User: A tyrosine on one of the target's strands lies against the first helix of a starting minibinder. The target is the glycine cleavage system transcriptional repressor from Permianibacter.

Target sequence: MSSLLVCSALGPHSPEVVPEFARLATECQCTIIDMRVSVLGRDIVLGILLTGHWNALAKFEMQSATLANRLELVFNTRRTQATQLPDASLPYSVQIFSSDNVNLISDVTSFFVQQGVAIQELFANTYQAHQTGGTVSVLNLAIAIPASTHLNALRDQFQMLCDECNLDGIMEPIKS

Starting binder: RRRLRELFSEIFSNFLSSYRRRGGSDDQFRKSLRALLRFLVRNFGIDSVKEFVEFLFHSSGFRNSRIFRYLEEALEEL

Backbone model:
Amino acid sequence: MSSLLVCSALGPHSPEVVPEFARLATECQCTIIDMRVSVLGRDIVLGILLTGHWNALAKFEMQSATLANRLELVFNTRRTQATQLPDASLPYSVQIFSSDNVNLISDVTSFFVQQGVAIQELFANTYQAHQTGGTVSVLNLAIAIPASTHLNALRDQFQMLCDECNLDGIMEPIKS
Amino acid sequence: RRRLRELFSEIFSNFLSSYRRRGGSDDQFRKSLRALLRFLVRNFGIDSVKEFVEFLFHSSGFRNSRIFRYLEEALEEL
């Protein structure tokens, strides 16, 4: 039975970071199951989920620490387990456009959490709108709605949130 | 204006990237695009948005794309 290792790295961005970690995984006979990379400002943030035999993962842990040090990255690893998905959940996407809302992310994410809806992914961008003197924000979520959820009620409550917070929101199934 | 054009370009580029990650039907994309355009018109005026669409038509790889056709459709509905 293969083990799972999750790793994270944070530090100055360079184009070599991603290929170096990918090559090392292969050299250690590990398989990358999932990899997430974001450039935020001048820094790179990455997460890697690996599987392999226990000794391959141990080799990767040891050698990746050396690689991270050379690349000036803060690096952490943790043994983990496969994701336990809720039974019969439905994937939905949410898009929200808003202006001058400092609580956008917290209000929207708290709403879904309170409704028992899992947030799978979140992307948010805030732009300075010098033409209006304020900000413009775009929020994108991937959510998993339990099949037991009364969808019409959730949609009504989402619309109420959007009305109360002056949001332009869209919630649609991903695979329809 | 150049700053407004840059703002719209950044918003639109991130919108397209988000769609590529999520996937979805053409109908869902068109609905999301209409919502984005309505939002931009509300905040910046329809003339500014029309000017940006003209800029896209003449300057990028979207000139003959399905996406540009959807942009025109959305503007006509406003």

What surrounds that tyrosine?

Reply: It is the target's Y127, on a face made mostly of strands. Binder helix 1 runs past Y127 and F123, while helix 2 covers the target's F97 and I170. All structures and outcomes here are computed, with no affinities measured.

User: Round one tries G24Y/N43T. The binder's loop residue G24 has no lasting contact, and N43 in helix 2 grazes target S99 and T132.

Reply: Predicted binding is about the same, so the start remains the current lead. Y24 reaches target S93 and I174, and T43 grazes T132, for no net gain.

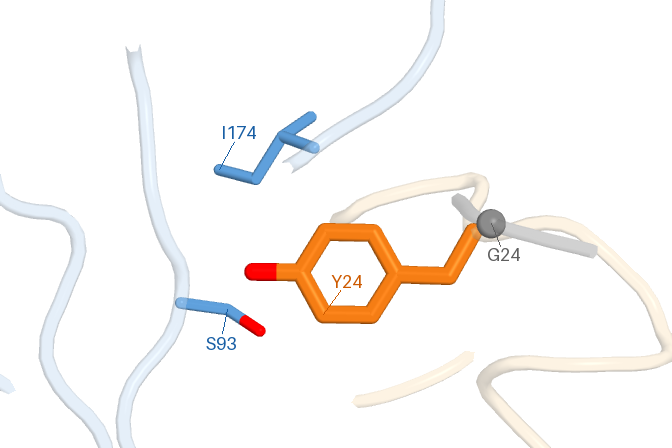
G24Y beside target S93 and I174, with the old side chain gray, the new one orange and target residues blue. Only one of the repeated predictions is pictured each time, with dashes for its possible hydrogen bonds; a bond that most other predictions lack is treated as absent in the text.

User: What about R38K in helix 2, where the arginine makes no regular target contact?

Reply: It is a comparable predicted binder. Lysine keeps the charge and also stays off the target.

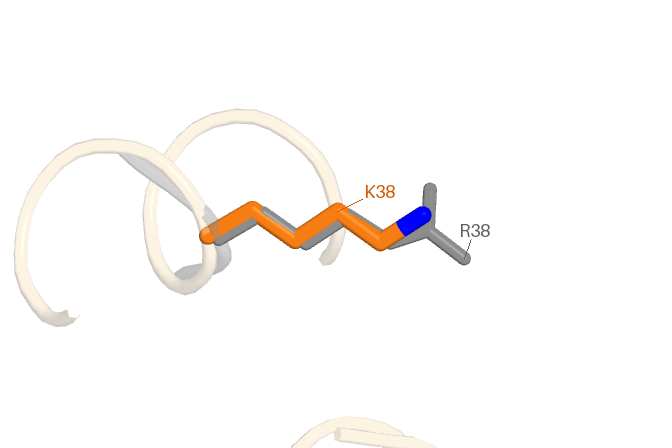
R38K, with no target residue near enough to draw.

User: And I11Q? That helix 1 isoleucine rests on target Y127.

Reply: This is a far poorer predicted binder, with no reliable placement on the target. A polar amide probably suits the aromatic ring's surroundings less well than a hydrocarbon side chain does.

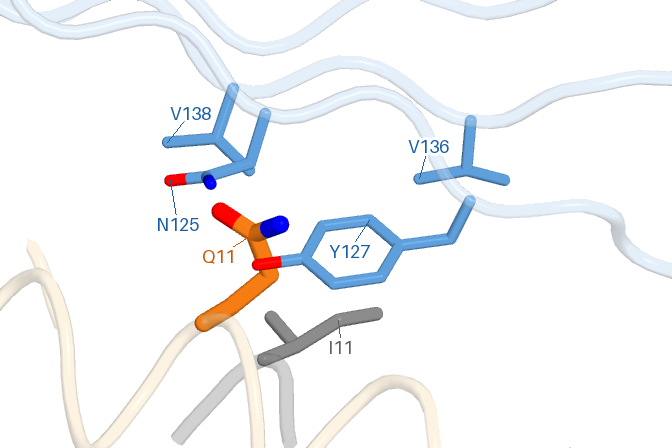
I11Q overlaid on the earlier pose, near target N125, Y127, V136 and V138.

User: Next is E10K/I11V/R22F, all in helix 1. E10 and I11 touch target Y127, while R22 touches S93 and hydrogen-bonds to N140.

Reply: The prediction hardly moves, and the lead stays. K10 and V11 keep Y127, V11 adds target V136, and F22 meets S93, F123, L141 and A142. Binder L4 and F44 lose contacts, which may offset those additions.

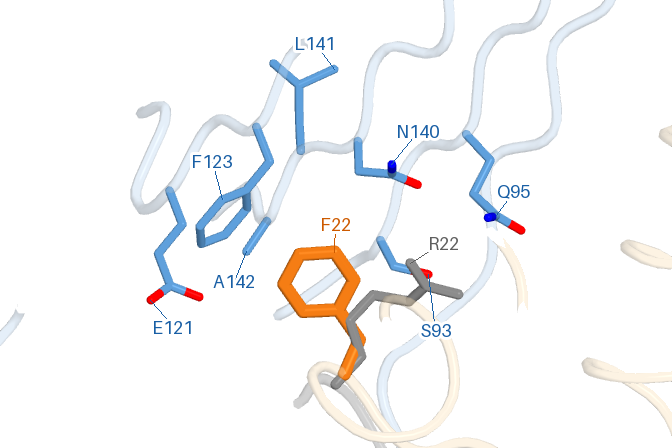
R22F among target S93, E121, F123, N140, L141 and A142.

User: How does R3E/S18M/R22F fare? In helix 1, R3 brushes target H130 and Q131, S18 hydrogen-bonds to N140, and R22 contacts S93 and N140.

Reply: It is a far better predicted binder and becomes the current lead. E3 stays marginal, M18 lies against target F123 and N140, and F22 covers S93, F123, L141 and A142. Binder R21 gains a salt bridge to target E121, and N14 shifts its hydrogen bond from Y127 to N125. Methionine and phenylalanine plausibly form a joint hydrophobic patch over F123, though no mutation is isolated.

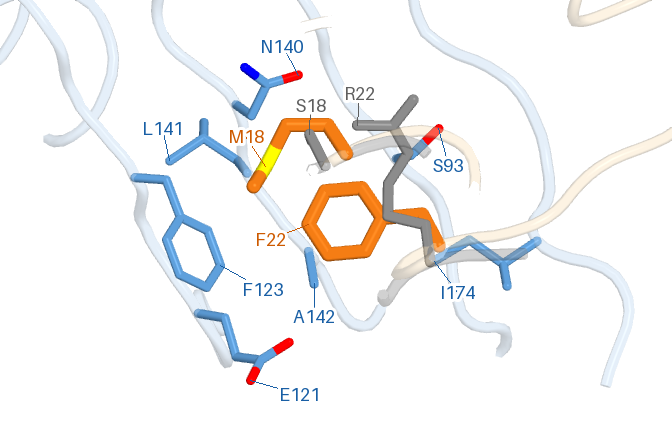
R22F and S18M near target S93, E121, F123, N140 and A142.

User: Now N14Y/M18S/Q28Y. N14 bonds to target N125, M18 touches F123 and N140, and Q28 in helix 2 touches E172 and bonds to the P173 backbone.

Reply: The result is a far poorer predicted binder, so it is dropped. Y14 reaches target N125, V138 and N140, and Y28 reaches S93, I170 and E172. But S18 leaves F123, and binder F22 loses S93 and L141. A thinner hydrophobic patch may be responsible, or either bulky tyrosine.

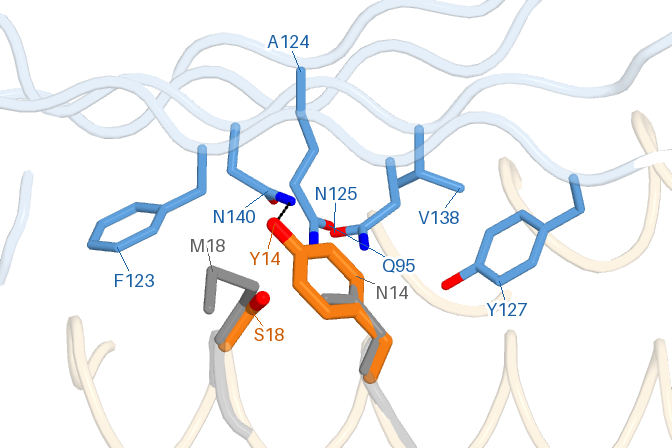
N14Y and M18S near target Q95, F123, N125, Y127, V138 and N140.

User: What of M18I/F22H/F39L? M18 and F22 share target F123, and F39 in helix 2 spans F97, S98, V136 and D168.

Reply: A poorer predicted binder, and the lead is unchanged. I18 keeps methionine's partners, but H22 trades its packing for a hydrogen bond to target E121, and L39 loses D168. Giving up the phenyl rings is the likely cost.

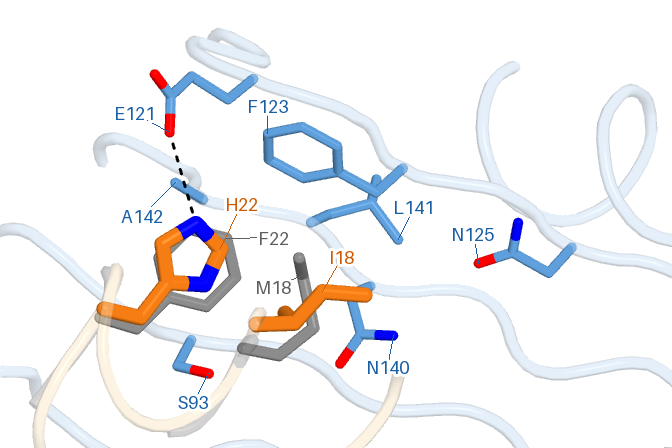
F22H and M18I near target S93, E121, F123, N140 and A142.

User: S32A removes a helix 2 hydroxyl that bonds to target Q95. What happens?

Reply: Predicted binding holds level, and the lead stays. A32 only skims target Q95, F97 and I170, so that hydrogen bond seems dispensable.

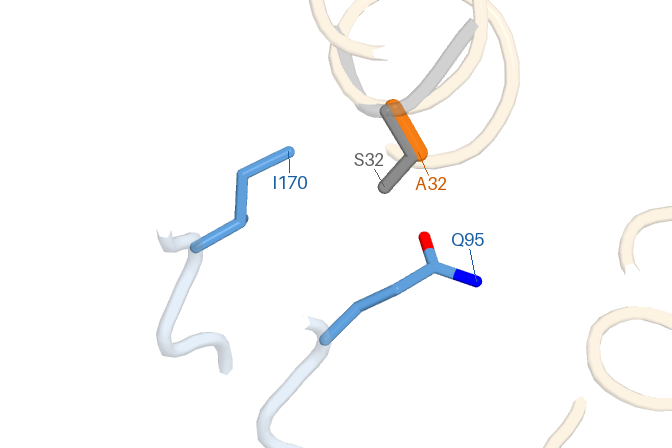
S32A beside target Q95 and I170.

User: Then E3K/R21N/R42N. E3 grazes target H130 and Q131. R21 pairs with E121 and touches F123, near the target's like-charged R36. R42 in helix 2 pairs with D168.

Reply: That makes a far poorer predicted binder, which settles into no dependable pose. Neutral, shorter asparagines cannot replace the salt bridges, a plausible cause, though the mutations are not separated.

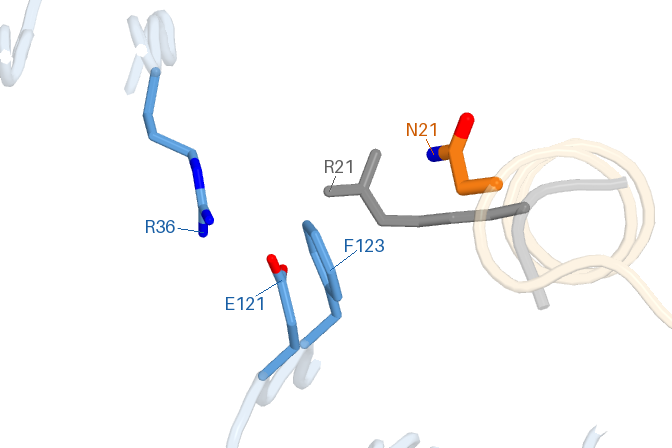
R21N near target R36, E121 and F123.

User: What does F52M do in helix 3, where the phenylalanine has no lasting target contact?

Reply: It gives a similar predicted binder and is not kept. M52 also stays clear of the target.

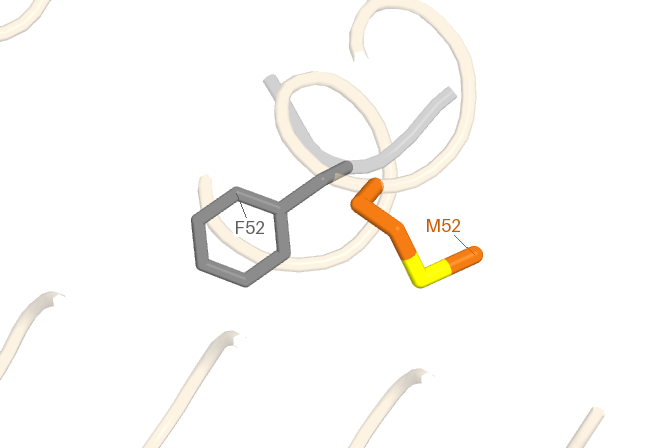
F52M, with no target residue within drawing range.

User: And I11L/M18W/F39Y? I11 sits on target Y127, M18 on F123 and N140, and F39 on F97, S98, V136 and D168.

Reply: The lead stays, as this is a far poorer predicted binder. L11 adds target V136, W18 spreads to S93, Q95, L141 and A142, and Y39 bonds to S99 and the S98 backbone. Yet binder F22 loses F123 and L141. Tryptophan may crowd its neighbor, or the new hydroxyl may be costly to bury.

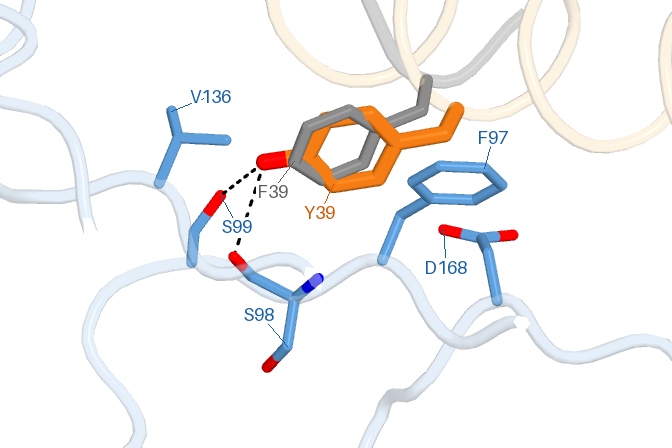
F39Y among target F97, S98, S99, V136 and D168.

User: Next, A35V in helix 2. The alanine touches target I170.

Reply: This one is a better predicted binder and takes over as the current lead. V35 keeps I170 and adds target F97 and D168. Its extra methyl groups probably fill spare room, outweighing the loss of binder K31's salt bridge to target E172.

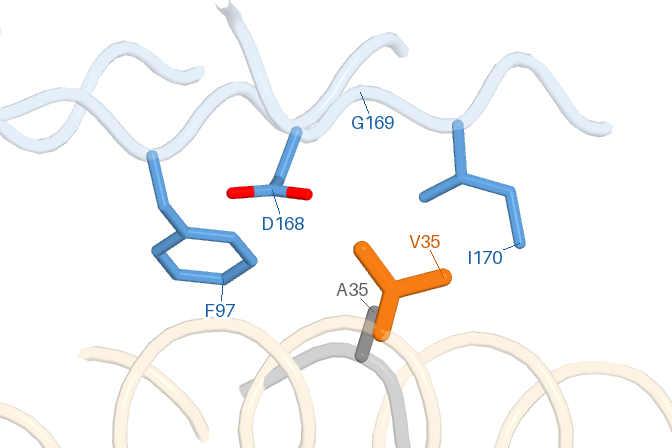
A35V among target F97, D168, G169 and I170.

User: How about R1K/R21T/F44Y? R1, at the binder's tip, has no regular contact. R21 engages target E121 and F123, and F44 in helix 2 touches A129, T132 and V136.

Reply: It is a poorer predicted binder and is set aside. K1 grazes target Q131, T21 loses its contacts, and Y44 retains only V136. Threonine's short reach or tyrosine's added polarity could each contribute.

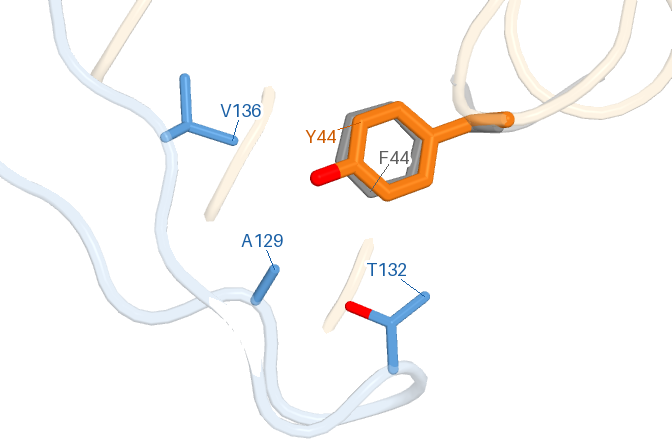
F44Y near target A129, T132 and V136.

User: Now M18I/R21H/R38K. M18 touches target F123 and N140, R21 engages E121 and F123, and R38 is off the interface.

Reply: Predicted binding is essentially unchanged, as is the lead. I18 keeps the same partners, K38 stays free, and H21 hydrogen-bonds to target E121 while touching F123. Reaching those residues may matter more at position 21 than having a full charge.

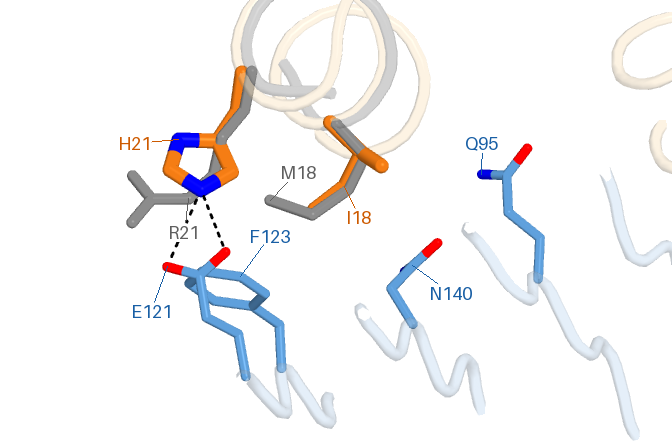
M18I and R21H near target Q95, E121, F123 and N140.

User: What about E3P/L7M in helix 1? E3 brushes target H130, and L7 rests on Y127 and A129.

Reply: It is neither a better nor a poorer predicted binder, and is not kept. P3 still brushes H130, and M7 adds target Q128 and V136. Binder L4 loses Q131 and F44 loses T132, perhaps evening things out.

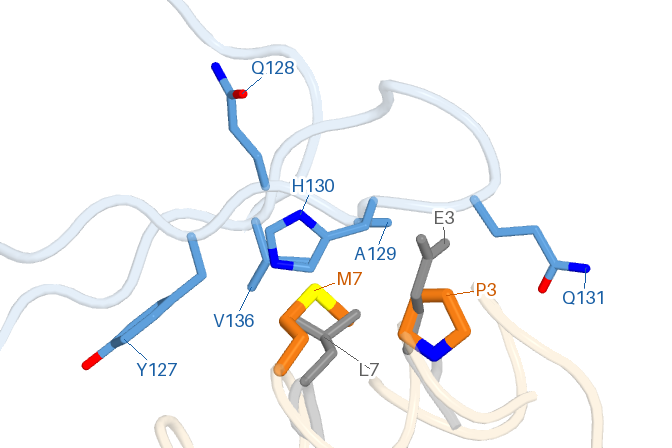
L7M and E3P near target Y127, Q128, A129, H130, Q131 and V136.

User: And E3N alone, at that light contact with target H130?

Reply: The prediction is much the same, so the lead stays. N3 skims target Q131, and charge at this edge seems to matter little.

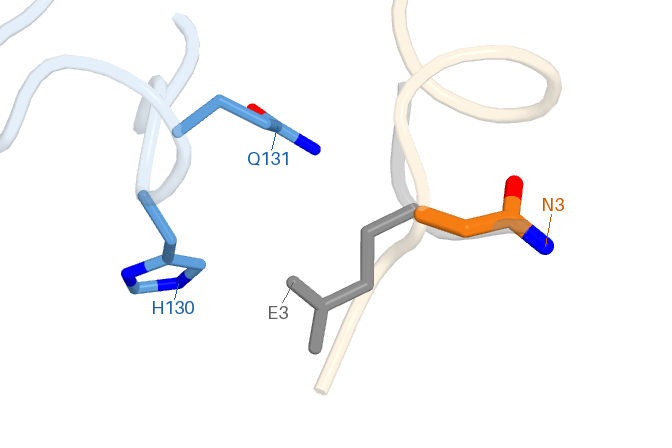
E3N beside target H130 and Q131.

User: Then Y19N/K31R. Y19 in helix 1 has no lasting contact, and K31 in helix 2 grazes target I170 and E172.

Reply: The pair yields a better predicted binder, now the current lead. N19 just brushes target Q95, while R31 restores the salt bridge to E172. Arginine's longer reach is a plausible explanation, but Y19N may contribute.

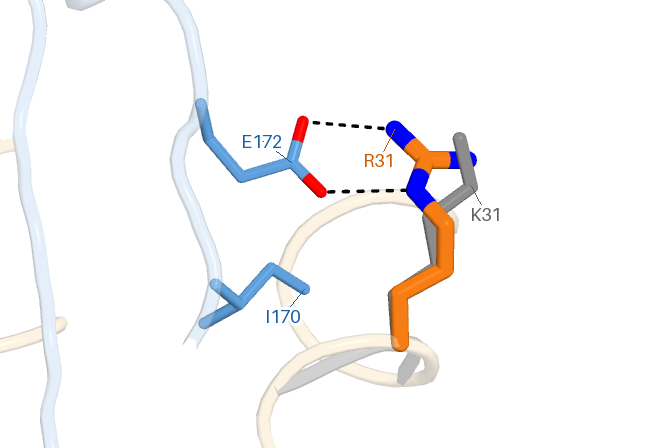
K31R beside target I170 and E172.

User: What comes of E10R/I11V/D27E? E10 touches target Y127, I11 touches Y127 and V136, and D27 in helix 2 has no regular contact.

Reply: A comparable predicted binder, leaving the lead in place. R10 and V11 keep the old partners, and E27 stays free. Binder E3 gains contacts while L4, N43 and F44 lose some. Valine appears to preserve the hydrophobic fit.

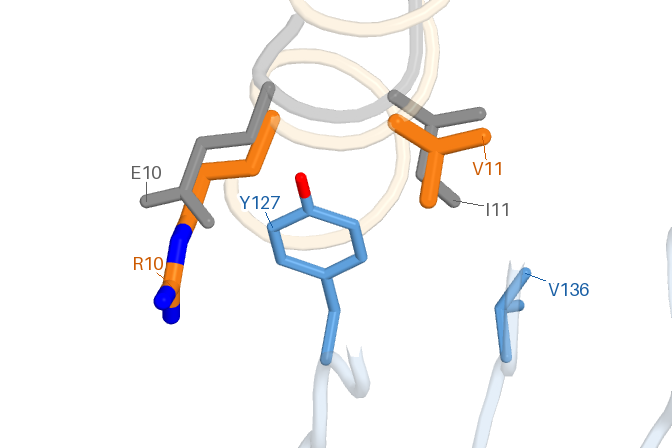
I11V and E10R near target Y127 and V136.

User: Which design is best overall?

Reply: The current lead, carrying R3E/S18M/Y19N/R22F/K31R/A35V. It is a far better predicted binder than the start, with a confidently modelled interface.

Its sequence: RRELRELFSEIFSNFLSMNRRFGGSDDQFRRSLRVLLRFLVRNFGIDSVKEFVEFLFHSSGFRNSRIFRYLEEALEEL

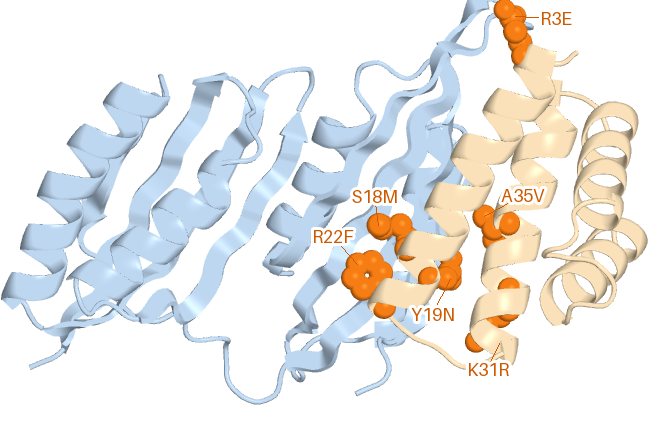
The final complex, with the target pale blue, the binder pale orange and side chains differing from the start as orange spheres.

User: So what does this target want from a binder?

Reply: The predictions favor hydrophobic side chains fitted to its strands. On binder helix 1, that means isoleucine or valine at 11 against target Y127, and methionine or isoleucine at 18 with phenylalanine at 22 over F123. On helix 2, it means V35 and F39 over target F97, and F44 near V136.

Around these, they favor binder arginines at 21, 31 and 42 facing target E121, E172 and D168, with histidine tolerated at 21. Binder positions 3, 10, 32, 38 and 52 accept the substitutions tried.

The clearest thing to avoid is glutamine at 11. Combined mutations also caution against short side chains at 21 and 42, serine or tryptophan at 18, and replacing F22, F39 or F44. Extra contacts alone do not make a better predicted binder.